# Reading a nanobody interface with a DUF6876 protein

The starting design is a nanobody modelled against a bacterial DUF6876 domain-containing protein, with all three CDR loops touching the target. Every structure and outcome here comes from computation, and none has been measured.

Target: MSLFDLSTLTEFTGTERYYRISRRHLLTDGTKYLAEQAQCFWMMDAIASHLMEIGTADWFVVVKTMVKNAAAVMVYEDGNGHEHARQEIPYTDFPLAEITLYACWDGEHWVIMLPSEY

Starting nanobody: EVQLVESGGGVVQPGRSLRLSCAASQFILSYFRMHWVRQAPGKGLEWIGNILYEGDTNYNPSLKSLVTISRDDSTNTLYLQMNSLRAEDTAIYYCARRRSPFRPGEFDYWGKGTLVTVSS

Co-folded model of the target and the binder:
């Protein structure tokens, strides 16, 4: 069983493959690894749902997840810190106190990626 | 609208140091890969280096010992520290933002540049 930590995520500097989680939503090598190791496919699904509501006018969305006292808040921003949406999660066992993900529209799909893969 | 404004250029003597600034507006600078590039008179563009989301930096190997890139997130400002300046460092210096991961090799926003002249 591999130990999971943030330093492993910085090793993902780009992606070789894309992994489909819905019709218009893909993961990268890094976010696939994160989803598997942190058991957080639920987070990827939540992101995909919010991206559908946000729409594609803004091709770049920052998703910040903060965990405190086993509860989490997911905040969706544009590239200038303007909040699109937020979701409160009453319980999670996500193993990190925080994580930032990017979602980038490539013209056909939202690609959910690590900042190091951007 | 997104803007990048470089400053800090001027005339300096060889062997001296200089710090350039790049003020960003209408985007959070630390979210994006930011680059410094320069263009000497009559020459093409030369990449100096970049800074990543985590704060890690990468440099042109020929300049690595002479330059340092940093940023101040509280002022949304990118910096280029240049040491031991030489006449061949005379150039217009630009900061630039990487376009996107799906359009490699392009920058979507550039500053107007700041001129550094190294002259005895």
């Amino acid at each position: 069983m591999s130990l999971f930590d943030l330093s492993t995520l910085t090793e993902f500097t780009g992606t070789e493959r894309y992994y489909r989680i819905s019709r218009r939503h893909l993961l990268t090598d890094g976010t696939k690894y994160l989803a598997e190791q942190a058991q957080c496919f639920w987070m990827m699904d939540a992101i995909a749902s919010h991206l559908m509501e946000i729409g594609t006018a803004d091709w770049f969305v920052v998703v910040k997840t903060m965990v405190k006292n086993a509860a989490a808040v997911m905040v969706y921003e544009d590239g200038n810190g303007h909040e699109h949406a937020r979701q409160e999660i009453p319980y999670t066992d996500f193993p990190l106190a925080e994580i930032t993900l990017y979602a980038c529209w490539d013209g056909e799909h939202w690609v959910i990626m690590l900042p190091s893969e951007y | 609208e997104v803007q990048l404004v470089e400053s800090g250029g001027g005339v300096v003597q060889p062997g001296r140091s200089l710090r350039l600034s790049c003020a960003a507006s209408q985007f959070i600078l630390s979210y994006f890969r930011m680059h410094w590039v320069r263009q000497a008179p009559g020459k093409g563009l030369e990449w100096i280096g970049n800074i990543l989301y985590e704060g890690d930096t990468n440099y042109n190997p020929s300049l690595k010992s002479l330059v340092t890139i940093s940023r101040d997130d509280s002022t949304n400002t990118l910096y280029l520290q240049m040491n031991s300046l030489r006449a061949e460092d005379t150039a217009i210096y630009y900061c630039a933002r990487r376009r996107s991961p799906f359009r490699p090799g392009e920058f979507d926003y550039w500053g107007k540049g700041t001129l550094v002249t190294v002259s005895s």

Numbering runs sequentially along each chain, not by an antibody scheme. CDR1 lies along the target's Gly79–Asn80 loop and neighbouring strands. CDR2 rests its Tyr53 on the target's Pro115, while CDR3 sets Pro101 and Phe102 around the target's Met113. Each step edits the best design so far and is compared with it.

## Y31D

The binder's Tyr31 lies against the target's Phe60, Val62, Lys64 and Gly79, hydrogen bonding to Lys64, Glu77 and, through its backbone, Tyr102. Would aspartate be worth keeping here?

No, predicted binding declines, and the variant cannot be placed reliably. Aspartate probably falls short of the ring's partners, and Glu77 may repel its charge.

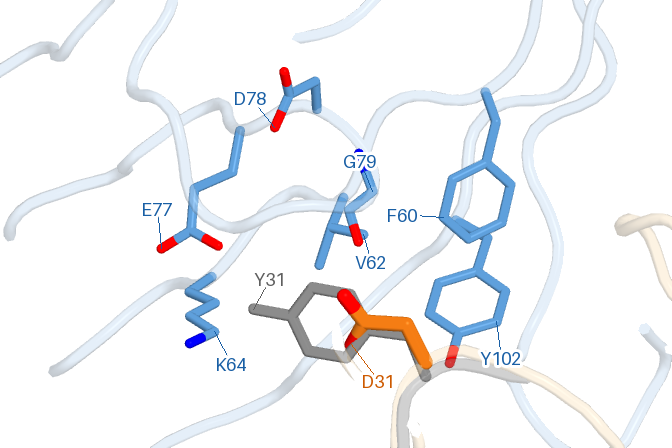
Y31D is laid onto the earlier pose, with the old side chain gray, the new one orange and target residues, including Val62, Lys64 and Glu77, blue. Throughout, dashed lines are the polar contacts of just the one model drawn; the description keeps to bonds found in a majority of the models.

## N58D

Asn58, in CDR2, has no lasting contact with the target. Does aspartate here do anything to binding at all?

Yes, it strengthens predicted binding, and N58D is carried forward. Asp58 makes no lasting contact either. Elsewhere, Phe102 gains the target's Tyr18, while Tyr31, Arg98 and Pro101 lose some contact. These shifts do not explain the gain.

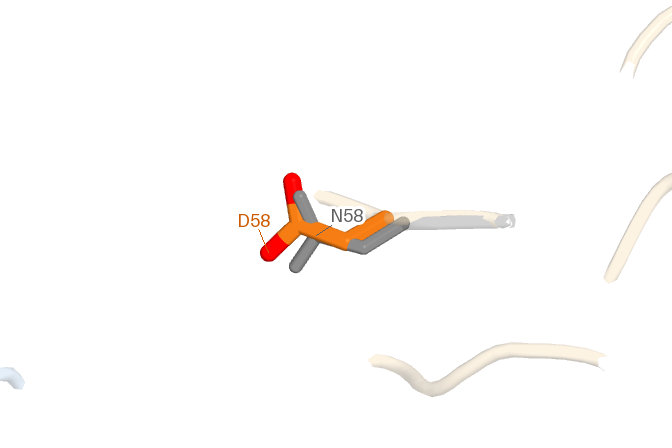
N58D is shown with no target residue near enough to draw.

## Y53M

The binder's Tyr53 now rests on the target's Thr100 and Pro115 and hydrogen bonds to Thr100. Would switching to methionine improve our design?

No, it is a predicted setback. Met53 keeps Pro115 but loses Thr100, which suggests that a hydrophobic chain does only part of tyrosine's job.

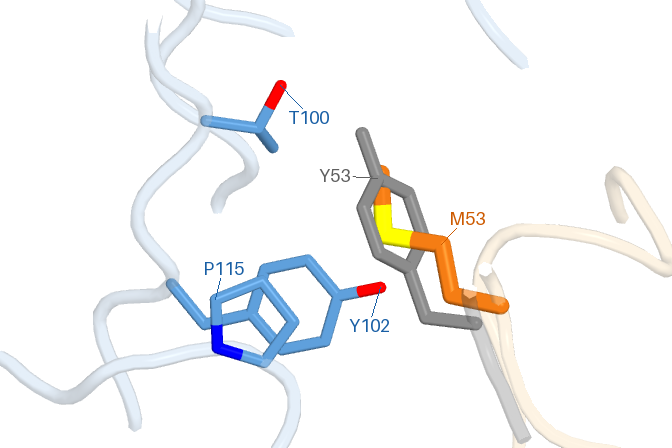
Y53M appears beside the target's Thr100, Tyr102 and Pro115.

## P101M

Pro101, in CDR3, sits against the target's Tyr118. If methionine took its place, would it be worth keeping?

No, computed binding falls sharply. Met101 touches both Tyr118 and Met113, but its neighbours suffer: Ser100 loses the target's Trp59, and Phe102 loses Tyr18 and Met113. Proline's rigid ring may hold the loop in a shape that serves those neighbours.

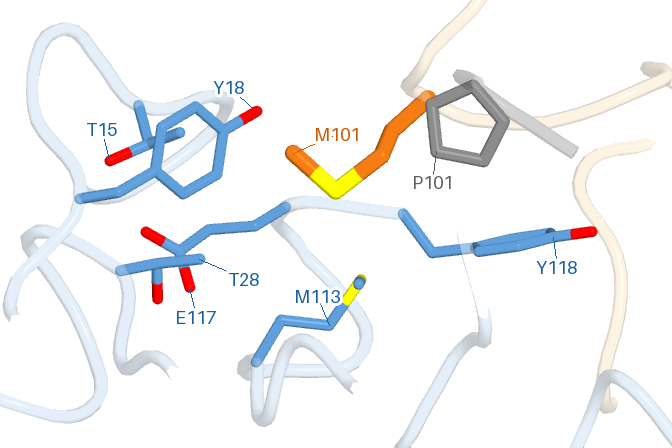
P101M is drawn with the target's Tyr18, Met113 and Tyr118.

## Q26Y/F32L

In CDR1, Gln26 only grazes the target's Asn80, while Phe32 nestles against its Phe60, Gly79 and Tyr118. Do tyrosine at 26 and leucine at 32 affect binding?

Yes, they greatly weaken it in the prediction, and no dependable pose emerges. Leucine may fill the space between the target's rings poorly, but either edit could be responsible.

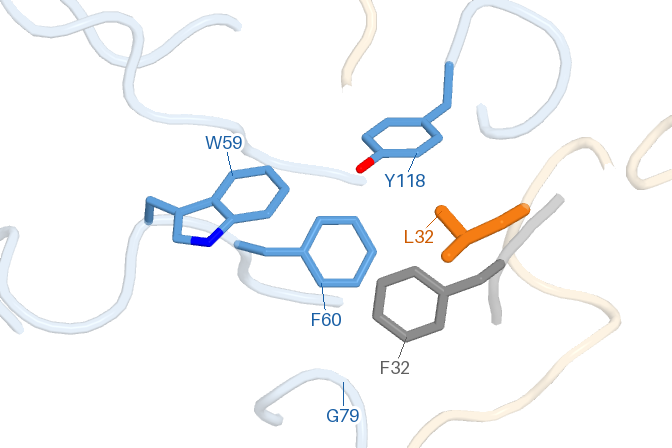
F32L is shown near the target's Phe60, Gly79 and Tyr118.

## E54Y

Glu54, in CDR2, just brushes the target's Thr10. Would trading the best design so far for the tyrosine variant help?

Yes, it is a predicted improvement, and E54Y joins N58D. Tyr54 lies against the target's Leu6 and Pro115 and hydrogen bonds to the backbone of Thr100. Nearby, the binder's Leu52 reaches Ser116 and its Asp56 reaches Thr10. The ring probably covers a hydrophobic patch that suits glutamate poorly, while the hydroxyl finds a polar partner.

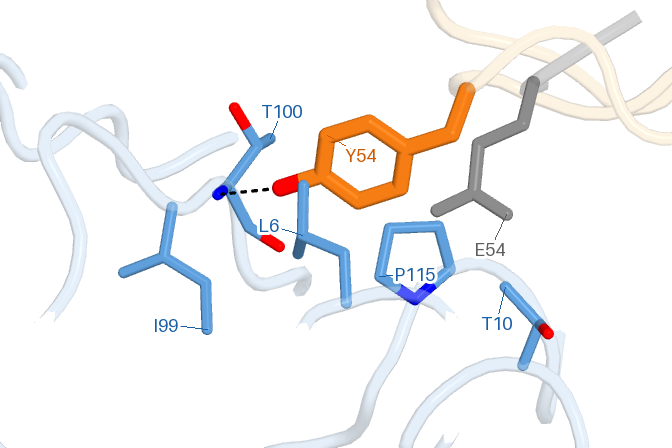
E54Y appears with the target's Leu6, Thr10, Thr100 and Pro115.

## S100I

The binder's Ser100 touches the target's Trp59, and its backbone hydrogen bonds to Tyr118. Would isoleucine be worth adopting?

No, modelled binding drops steeply. Ile100 still meets Trp59, but the backbone bond goes. In CDR2, Leu52 and Asp56 lose their new contacts and Tyr54 its hydrogen bond, so in this setting the branched side chain may shift the whole nanobody.

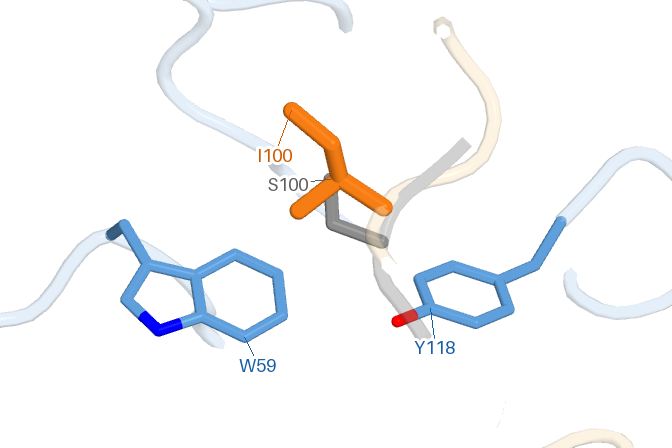
S100I is drawn beside the target's Trp59 and Tyr118.

## Y54D

The binder's Tyr54 spans the target's Leu6 and Pro115 and bonds to the Thr100 backbone. Does aspartate here make any difference?

Yes, predicted binding is much weaker. Asp54 merely skims the target's Thr10, and neighbouring Tyr53 loses its hydrogen bond to Thr100. A short, charged side chain seems a poor cover for this patch.

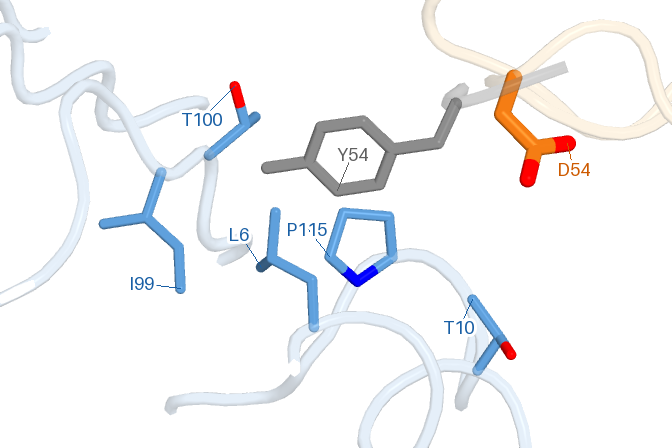
Y54D is shown with the target's Leu6, Thr10, Thr100 and Pro115.

## Y54F

Phenylalanine at binder position 54 keeps the ring that meets the target's Leu6 and Pro115, without the hydroxyl that reaches Thr100. Would this swap improve our design?

No, it is a large computed setback. Phe54 leaves those partners for Thr10, and the binder's Arg33 and Leu52 lose their hold on Ser116. The hydroxyl appears to fix where the ring sits.

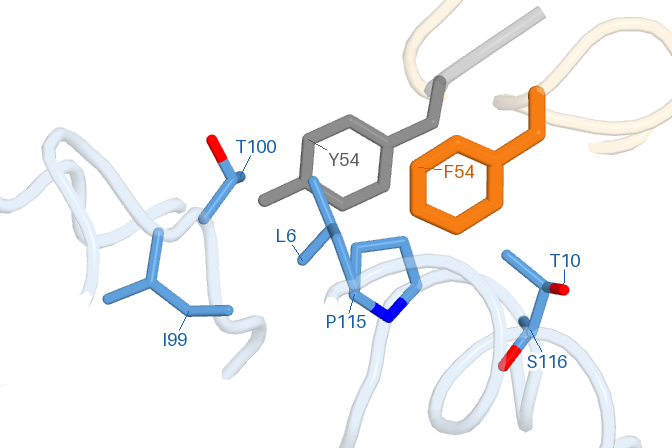
Y54F appears among the target's Leu6, Thr10, Pro115 and Ser116.

## I28N/F102H

The binder's Ile28 leans on the target's Asn80 and Gly81 and pairs backbone to backbone with Gly79. Its Phe102 covers the target's Cys104, Asp106, Val111 and Met113. Would asparagine at 28 and histidine at 102 be worth keeping?

No, expected binding declines greatly. Asn28 retains only the backbone bond, and His102 only Asp106. Both sites become more polar and lose packing, so we cannot assign the loss to one.

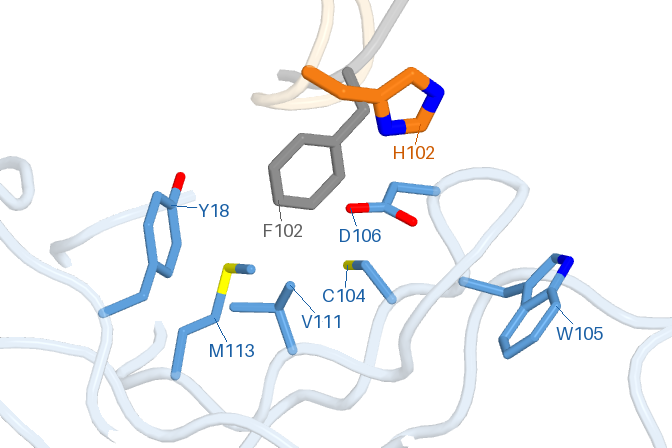
F102H is drawn with the target's Cys104, Asp106, Val111 and Met113.

## Y54N

Consider again the binder's Tyr54, set against the target's Leu6, Pro115 and Thr100 backbone. Does asparagine, polar but uncharged, alter binding?

Yes, it weakens predicted binding. Asn54 finds no stable partner, and Tyr53 loses its bond to Thr100. The loss is milder than with aspartate or phenylalanine, an order the contacts do not explain. Still, none of these replacements offers ring and hydroxyl together.

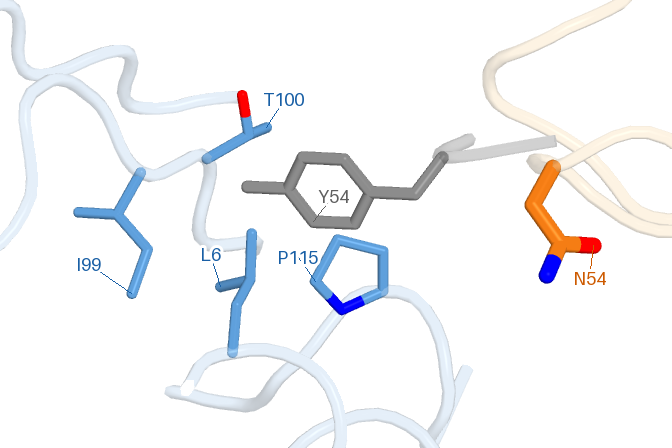
Y54N is shown near the target's Leu6, Thr100 and Pro115.

## Y31D on the N58D/E54Y design

The binder's Tyr31 now rests on the target's Val62, Glu77 and Gly79, with its original hydrogen bonds intact. Would moving to aspartate improve this design?

No, the predicted setback is large, and again there is no trustworthy pose. The edits in CDR2 apparently cannot make up for losing this tyrosine.

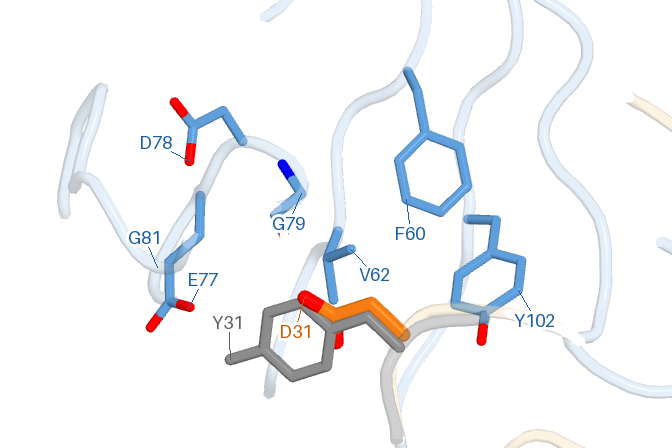
Y31D is laid onto the earlier pose beside the target's Val62, Glu77, Gly79 and Tyr102.

## P101L

In the best design so far, Pro101 touches the target's Met113 and Tyr118. If we adopted leucine, would it earn its place?

No, computed binding is far poorer, and the nanobody's placement becomes uncertain. As with methionine, a larger hydrophobic chain does not substitute for proline, pointing to loop shape or limited room.

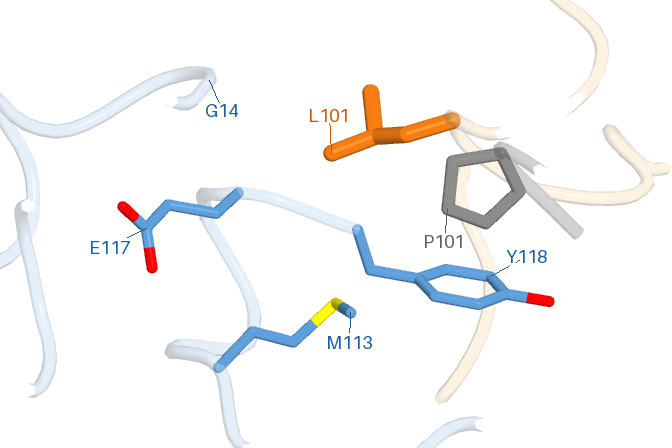
P101L appears with the target's Met113, Glu117 and Tyr118.

## I28T/R98S

The binder's Ile28 lies along the target's loop from Gly79 to Gly81, and its Arg98 leans on the target's Tyr118. Do threonine at 28 and serine at 98 do anything to binding?

Yes, they weaken it severely in the prediction, leaving no reliable pose to inspect. Both side chains shrink and may give up packing, though their effects cannot be separated.

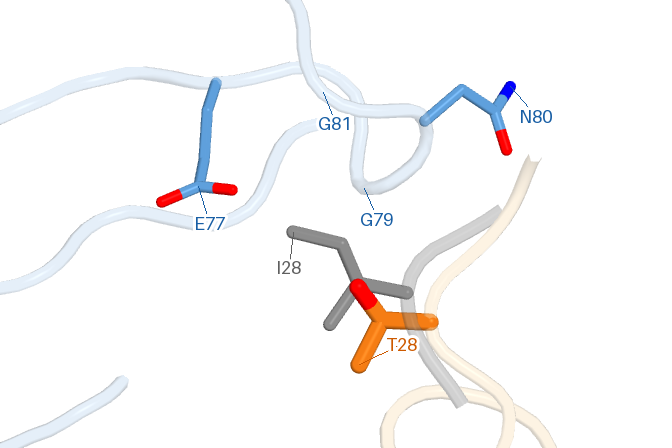
I28T is drawn beside the target's Gly79, Asn80 and Gly81.

## D56Q/S100I

The binder's Asp56 touches the target's Thr10, while its Ser100 meets Trp59 and bonds through its backbone to Tyr118. Would a variant with glutamine at 56 and isoleucine at 100 improve our design?

Yes, it is a predicted improvement, and both edits are kept. Gln56 stays on Thr10, and Ile100 reaches the target's Phe60 as well as Trp59. The binder's Arg33 and Arg98 gain contact with Tyr118, and its Pro101 with Cys104.

S100I alone fares far worse on the same design, so Gln56 makes the difference when Ile100 is present. Perhaps the longer, neutral side chain lets CDR2 stay seated while isoleucine settles against the rings. D56Q alone is untested.

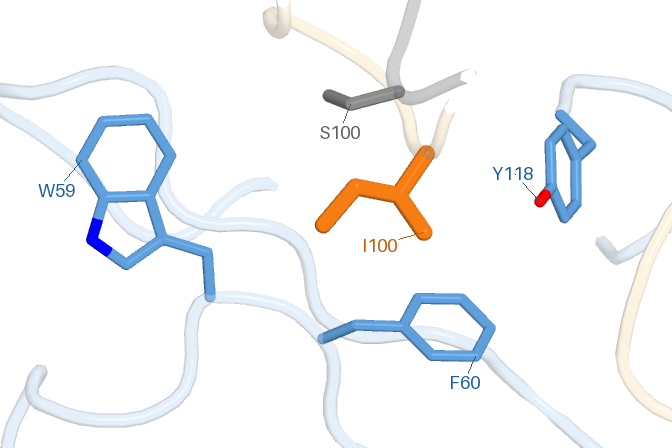
S100I is shown with the target's Trp59, Phe60 and Tyr118.

## Y31R/Y53L

The binder's Tyr31 touches the target's Val62 and Gly79 and bonds to Lys64, Glu77 and Tyr102, while its Tyr53 engages Thr100 and Pro115. Would arginine at 31 and leucine at 53 be worth keeping?

No, predicted binding falls a long way, with no credible pose. Each edit removes a ring and a hydroxyl. Earlier steps suggest that both tyrosines matter, but this pair cannot tell us which loss costs more.

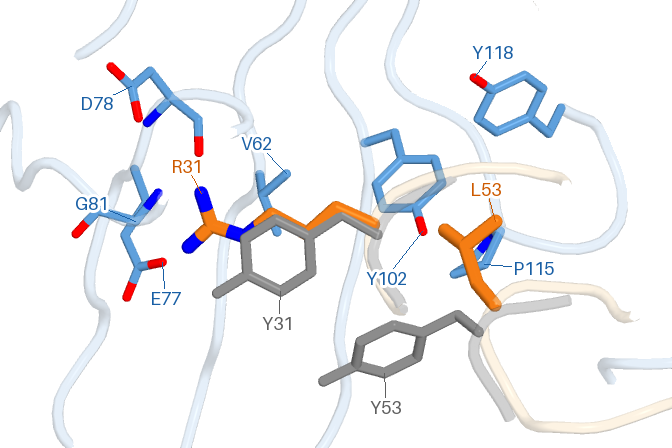
Y31R/Y53L is laid onto the earlier pose near the target's Val62, Glu77, Tyr102 and Pro115.

## What this target wants

The best design overall carries E54Y/D56Q/N58D/S100I. It is predicted to bind far better than the start, and its interface is modelled with confidence.

Final nanobody: EVQLVESGGGVVQPGRSLRLSCAASQFILSYFRMHWVRQAPGKGLEWIGNILYYGQTDYNPSLKSLVTISRDDSTNTLYLQMNSLRAEDTAIYYCARRRIPFRPGEFDYWGKGTLVTVSS

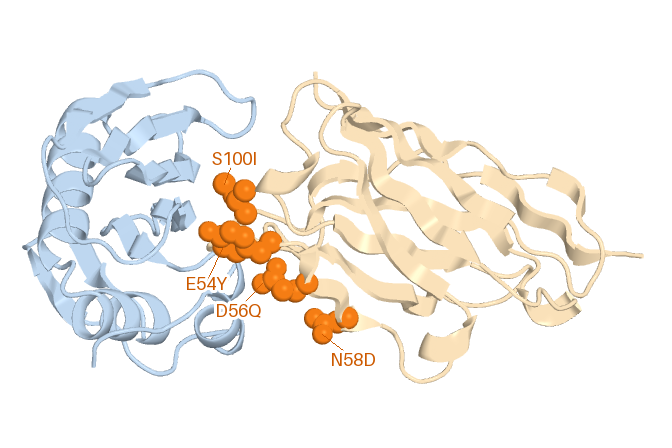
The final complex shows the target in pale blue and the binder in pale orange, with side chains that differ from the start as orange spheres.

The predictions favor tyrosine at binder positions 31, 53 and 54, where packing and hydrogen bonding go together: Tyr31 by the target's Val62, Lys64 and Glu77, and the others around its Thr100 and Pro115. They also favor compact, rigid Pro101 against the target's Met113 and Tyr118. Hydrophobic Ile28, aromatic Phe32 and Phe102, and the long Arg98 look worth retaining in the binder, though that evidence comes from paired edits.

Binder Ile100 is favored against the target's Trp59 and Phe60 only alongside Gln56, and Asp58 is favored without any clear contact. The predictions argue against short or charged replacements for the tyrosines, removing the hydroxyl at 54, and bulkier, flexible chains at 101.